# Minibinder variants against a precorrin methylase-like protein

The target is a precorrin methylase-like protein from Nostocales.

Target sequence: MQQVFWVGIGCKRGTSRQLIDWAIEEAFRENQLFQSAIAGVATINTKASEVGLIELCHLRNFPLKTFSGQILRSVCVPNPATITDHKVGTPSVAEAAAILAATQASLLTASPFGSTEALGVRLLVPKQIFQLQGQPGAVTLAVAQASNIMSITKIN

Starting binder: LSLEELLLAAENMIKQKGSKEQMKIFNKLKKAMKNHKGKTAWKYFKQMQAAARKRGMQMLVLALALARHQFMIELAVWQKANGISPDDDD

All structures and outcomes here come from computer models, and none has been checked by experiment.

## 1. Leu62Val

With Leu62Val, in binder helix 4, the variant ranks far worse than its parent, the starting design. Leu62 rests against target Ile99 and Thr103, whereas the valine variant cannot be placed reliably on the target. Valine is shorter and branches closer to the backbone, so it may fail to reach this patch, and it is also less comfortable in a helix. Leu62 stays.

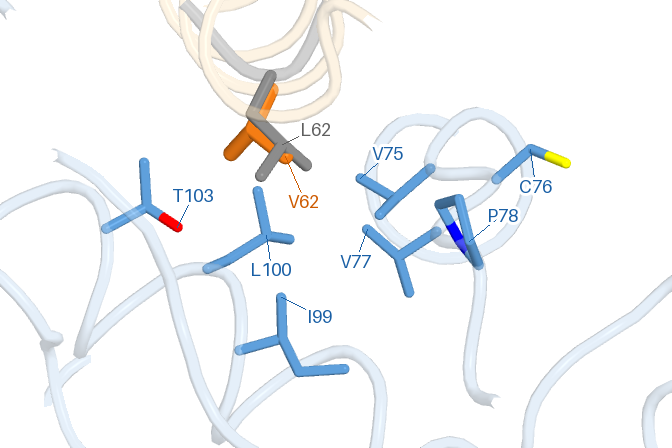
Leu62Val, with the old side chain in gray, the new one in orange, and target residues including Val75, Ile99 and Thr103 in blue. Here and below, any dashes link polar atoms that lie close in one sampled model; some don't hold up in repeat predictions, and the text doesn't count them.

## 2. Ala65Lys

Ala65Lys, also in helix 4, is a predicted loss. Alanine and lysine alike only graze target Ile71 and Ser74, but the binder shifts. In helix 1, Leu8 and Ala9 gain contacts with target Leu108 and Leu107, while Met13 and Gln16 lose packing against target Thr116 and Ser115. The long, charged side chain may be hard to accommodate in the original arrangement. The parent is unchanged.

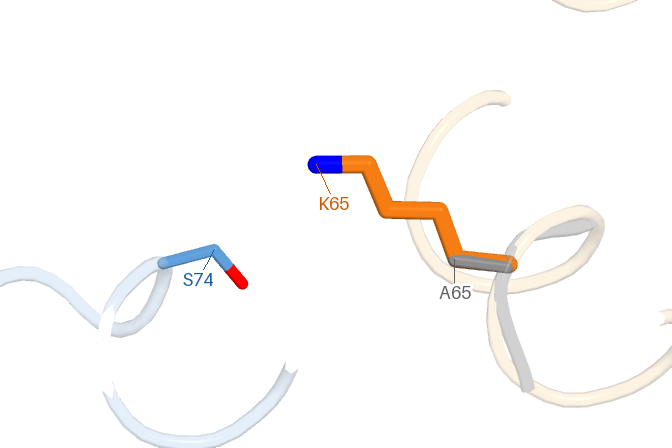
Ala65Lys near target Ser74, with the parent binder overlaid on the new pose.

## 3. Met13Tyr

In helix 1, Met13Tyr is predicted to be severely damaging. The parent's methionine lies against target Thr116, and with tyrosine there is no trustworthy model of the complex. One plausible reading is that a rigid aromatic ring cannot fit where a slim, flexible chain does. The mutation is dropped.

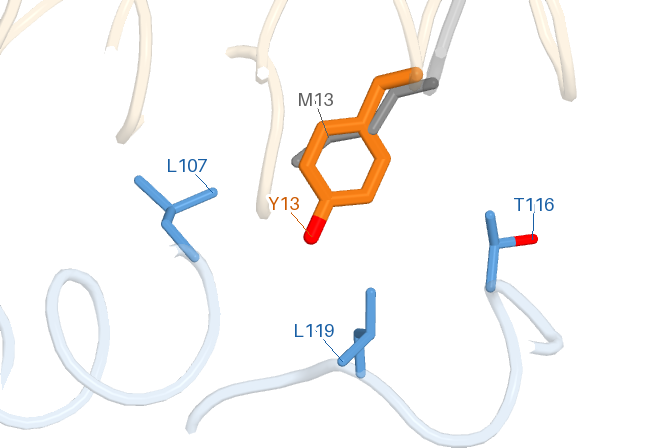
Met13Tyr beside target Leu107, Thr116 and Leu119.

## 4. Lys17His and Met59Thr

Combining Lys17His in helix 1 with Met59Thr in helix 4 sends computed binding sharply down. In the parent, Lys17 touches target Glu117, and Met59 lies across target Leu107, Leu119 and Gly120. The variant has no dependable binding arrangement. A short, polar threonine could leave that nonpolar patch uncovered, and histidine lacks lysine's reach and steady charge, but the two effects cannot be separated. Neither mutation is kept.

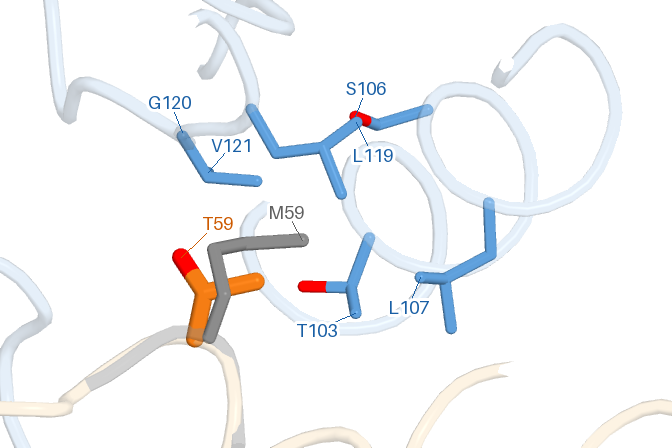
Met59Thr overlaid on the parent's pose, with target residues including Leu107, Leu119 and Gly120.

## 5. Ala9His

The helix 1 mutation Ala9His gives a large predicted gain. Alanine hardly reaches target Leu107, while histidine hydrogen-bonds to its backbone and nestles against Leu107, Ala110 and Pro112. Nearby, binder Asn12 picks up packing with target Pro112 and Phe113 and a hydrogen bond to the Gly114 backbone, although binder Lys17 loses its packing against target Glu117.

The ring probably fills space that alanine leaves empty, helping helix 1 settle along this target loop. This variant becomes the parent.

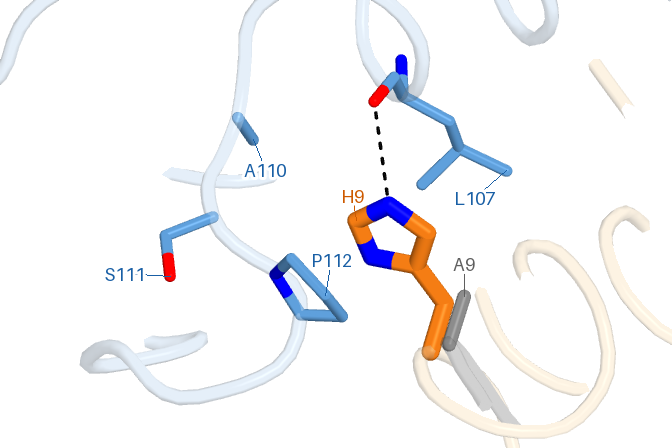
Ala9His with target Leu107, Ala110, Ser111 and Pro112.

## 6. Lys17Gln

Lys17Gln leaves computed binding about where it was. Either side chain at this helix 1 position just brushes target Thr116 and Glu117. Despite the nearby glutamate, the positive charge seems to contribute little in this parent, which keeps its lysine.

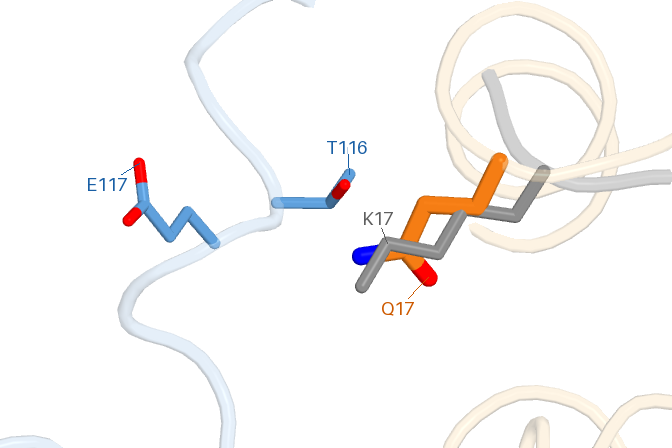
Lys17Gln next to target Thr116 and Glu117.

## 7. Leu1Arg and Ala63Met

Together, Leu1Arg at the binder's N-terminus and Ala63Met in helix 4 are predicted to boost binding. Arg1 gives up leucine's contacts with target Leu107 and Leu108 and finds no lasting partner. Met63, however, presses against Leu107, which alanine only skimmed.

Elsewhere, binder His9 and Gln49 gain hydrogen bonds to the target's Ala110 backbone and Ser74, respectively, and binder Leu66 meets target Phe67. Binder Asn12 and Gln16 lose some contacts. Added nonpolar packing at position 63 is a reasonable explanation, though neither mutation is tested alone. Both pass into the new parent.

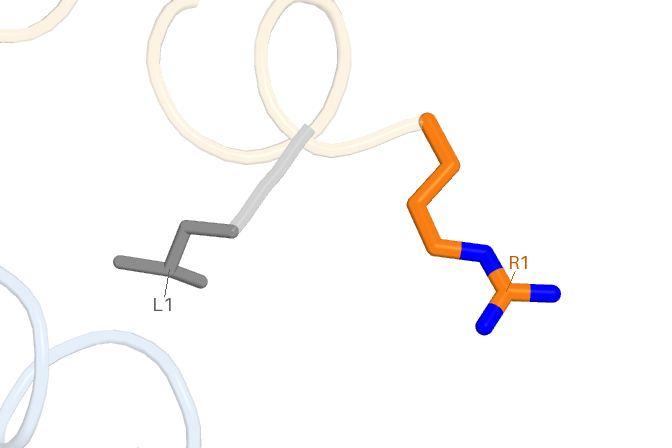
Leu1Arg, with the parent binder overlaid on the new pose and no target residue near enough to draw.

## 8. Arg1Leu and Arg68Met

This variant pairs the reversion Arg1Leu with Arg68Met in helix 4, and it ranks better. Leu1 again covers target Leu107 and Leu108. Arg68 hydrogen-bonded to target Gln70 and lay against both Gln70 and Ile71, whereas methionine retains only the Ile71 contact.

Binder Asn12, Phe45 and Gln58 gain packing with target Phe113, Ser74 and Thr82, respectively, while binder His9 loses its bond to the target's Ala110 backbone. Nonpolar side chains may suit these leucine and isoleucine surfaces better than arginines, but the gain belongs to the pair. The variant takes over as parent.

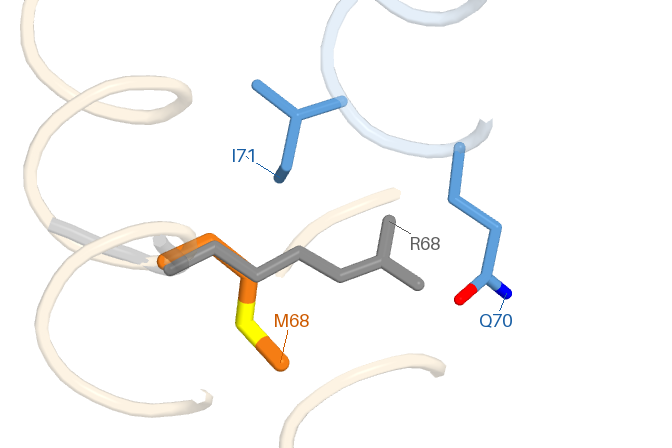
Arg68Met alongside target Gln70 and Ile71.

## 9. Met13Gln and Lys17Arg

Met13Gln and Lys17Arg, both in helix 1, are predicted to be tolerated, with no clear change in rank. Gln13 sits against target Thr116 as methionine does, and binder Gln16 gains packing there too. Arg17 remains at the fringe. Considering the tyrosine result, position 13 seems to care more about a slender shape than about hydrophobicity. The parent is retained.

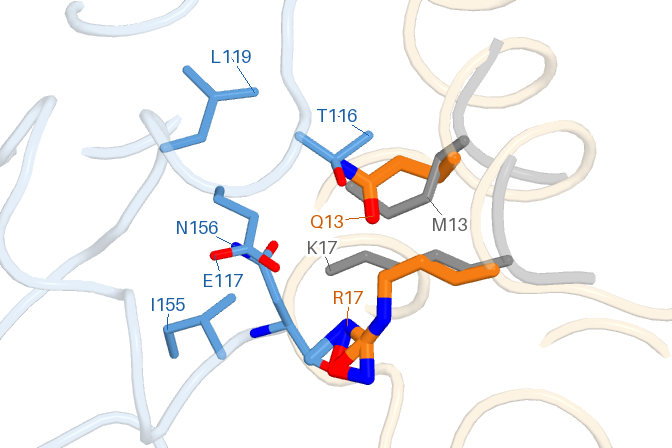
Met13Gln and Lys17Arg, with target residues including Thr116, Glu117 and Leu119.

## 10. His9Phe

His9Phe ranks about level with the parent. Phenylalanine cannot form histidine's hydrogen bond to the target's Leu107 backbone, but it preserves the packing against Leu107, Ala110 and Pro112 and adds Ser111. Some contacts elsewhere disappear, including the bond from binder Gln16 to the target's Gly114 backbone. This suggests that filling the space with a ring matters more than histidine's particular hydrogen bond. His9 remains.

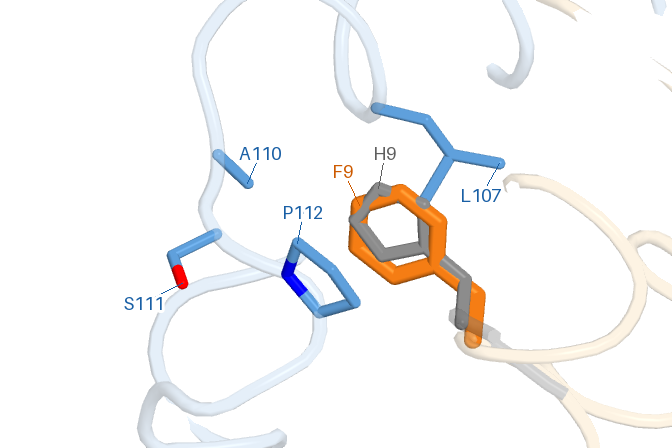
His9Phe among target Leu107, Ala110, Ser111 and Pro112.

## 11. Arg53Lys

Arg53Lys, in helix 3, is predicted to be neutral. Both residues hydrogen-bond to the backbone of target Ser74, while the packing moves from target Val77 to Cys76. Binder Gln49 gains a bond to that same backbone, and binder Gln58 leaves target Thr82. Either long, basic side chain apparently serves, and the parent keeps arginine.

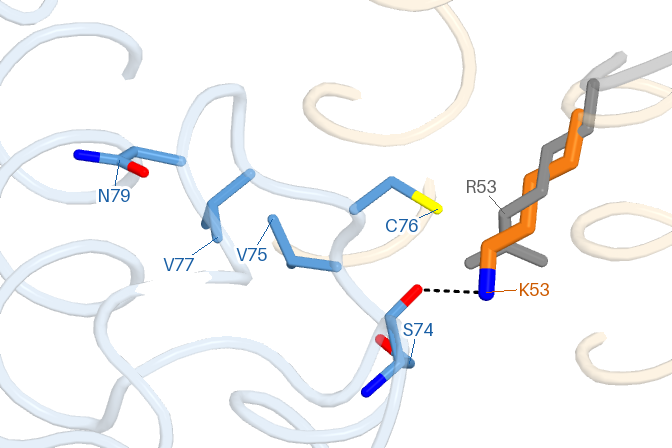
Arg53Lys near target residues including Ser74, Cys76 and Val77.

## 12. Met68Ile

Computed binding hardly moves with Met68Ile. The shorter isoleucine makes only glancing contact with target Ile71, and its helix 4 neighbor Met72 also loses its packing there. Binder Trp42 gains contact with Ile71, which may compensate. The mutation is not carried forward.

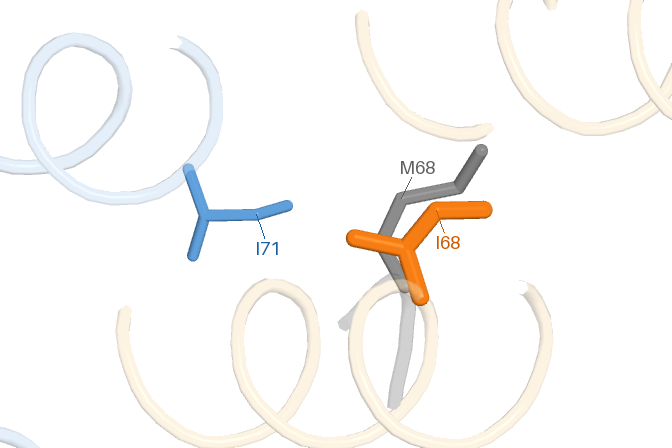
Met68Ile beside target Ile71.

## 13. Gln49Lys

In helix 3, Gln49Lys brings neither a predicted gain nor a loss. Glutamine hydrogen-bonds to target Ser74, and lysine bonds to that residue's backbone instead. Among other adjustments, binder Trp42 gains contact with target Ile71 as binder Met68 loses it. A long hydrogen-bond donor of either kind appears adequate, and Gln49 stays.

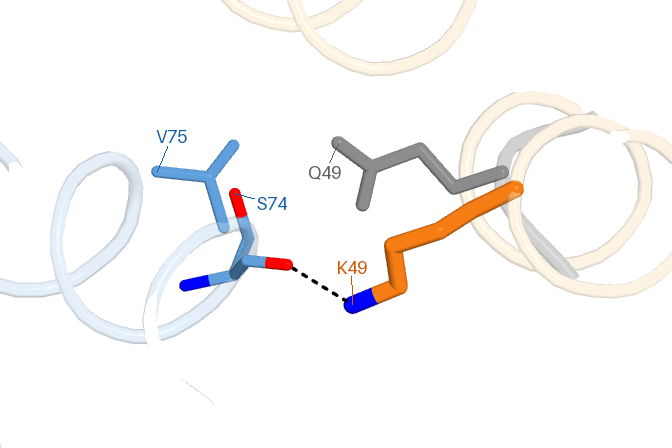
Gln49Lys with target Ser74 and Val75.

## 14. His9Phe and Arg53Lys

Putting His9Phe and Arg53Lys together yields much the same rank as the parent. Each behaves as it does alone: Phe9 trades a hydrogen bond for contact with target Ser111, and Lys53 holds the target's Ser74 backbone while touching Cys76. The two sites show no sign of reinforcing each other, and the parent stands.

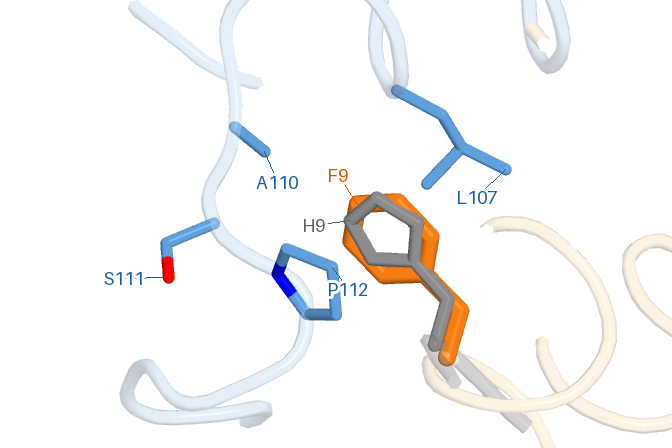
His9Phe in the double variant, with target Leu107, Ala110, Ser111 and Pro112.

## 15. Leu1Asp

Leu1Asp is predicted to make little difference to binding. Aspartate still touches target Leu108 but loses Leu107. Tolerance of such a different side chain suggests that this terminal position contributes little, perhaps because a charge at the chain's end can remain in water. Leu1 is retained.

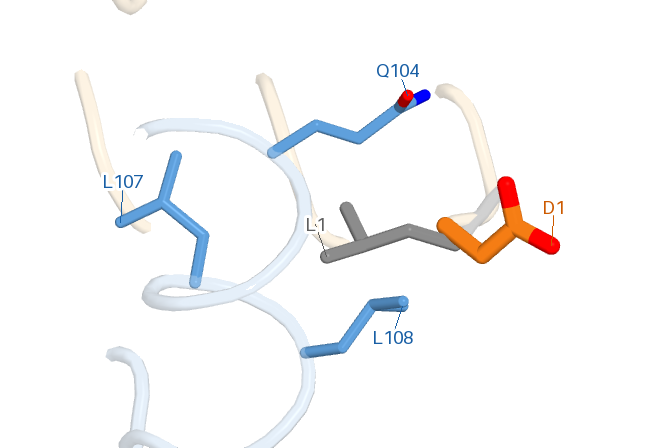
Leu1Asp near target Gln104, Leu107 and Leu108.

## 16. Ala65Arg

Ala65Arg, in helix 4, is predicted to diminish binding. Alanine sits lightly among target Ile71, Ser74, Val75 and Leu100. Arginine forms hydrogen bonds to the target backbone at Ile71 and Arg73 and leans on Val75. Meanwhile, binder Phe45, Gln58 and Leu62 lose their respective contacts with target Ser74, Thr82 and Val75.

As with lysine, a long, charged residue here seems to disturb packing elsewhere, and the new hydrogen bonds apparently do not repay that cost. Ala65 stays.

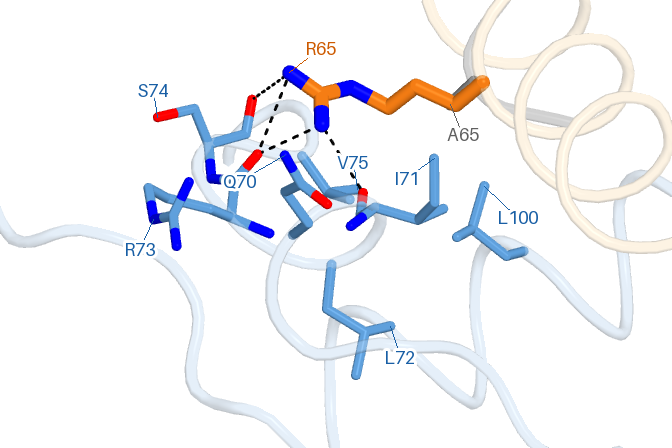
Ala65Arg among target residues including Ile71, Arg73, Ser74 and Val75.

## The best design and what this target wants

Variant 8 is the best overall. It carries Ala9His, Ala63Met and Arg68Met, ranks far better than the start, and has a confidently predicted interface.

Final sequence: LSLEELLLHAENMIKQKGSKEQMKIFNKLKKAMKNHKGKTAWKYFKQMQAAARKRGMQMLVLMLALAMHQFMIELAVWQKANGISPDDDD

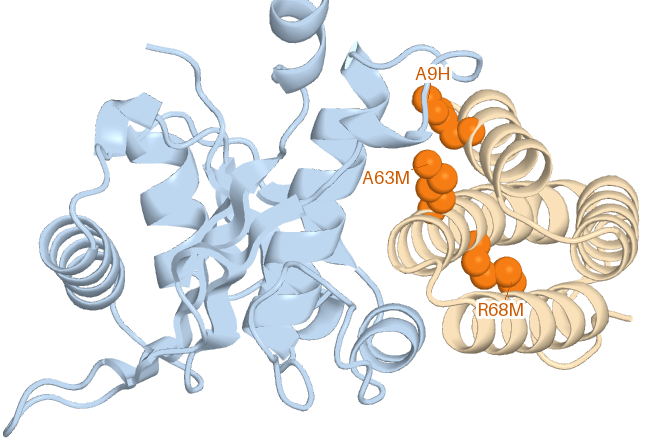
The final complex, with the target in pale blue, the binder in pale orange, and side chains that differ from the start as orange spheres.

The predictions favor a largely nonpolar face on binder helix 4. Leu62 and Leu66 cover the target helix around Leu100 and Thr103, Met59 meets target Leu119 and Gly120, and Met63 reaches target Leu107. Binder Met68, His69 and Met72 gather around target Ile71. Leucine is strongly preferred to valine at position 62, while support for methionine at 59, 63 and 68 comes from paired mutations, and isoleucine does about as well at 68.

On helix 1, the models favor a ring at position 9, either histidine or phenylalanine, against target Leu107, Ala110 and Pro112. Binder Asn12 and Gln16 supply hydrogen bonds to the adjoining loop's backbone, and position 13 suits a slim, flexible side chain. On helix 3, long hydrogen-bond donors at 49 and 53 engage target Ser74. Binder positions 1 and 17 look more permissive.

The predictions argue against tyrosine at 13, the combination of His17 with Thr59, and lysine or arginine in place of the small Ala65. Added bulk appears to help where it fills a gap while leaving the surrounding packing largely intact.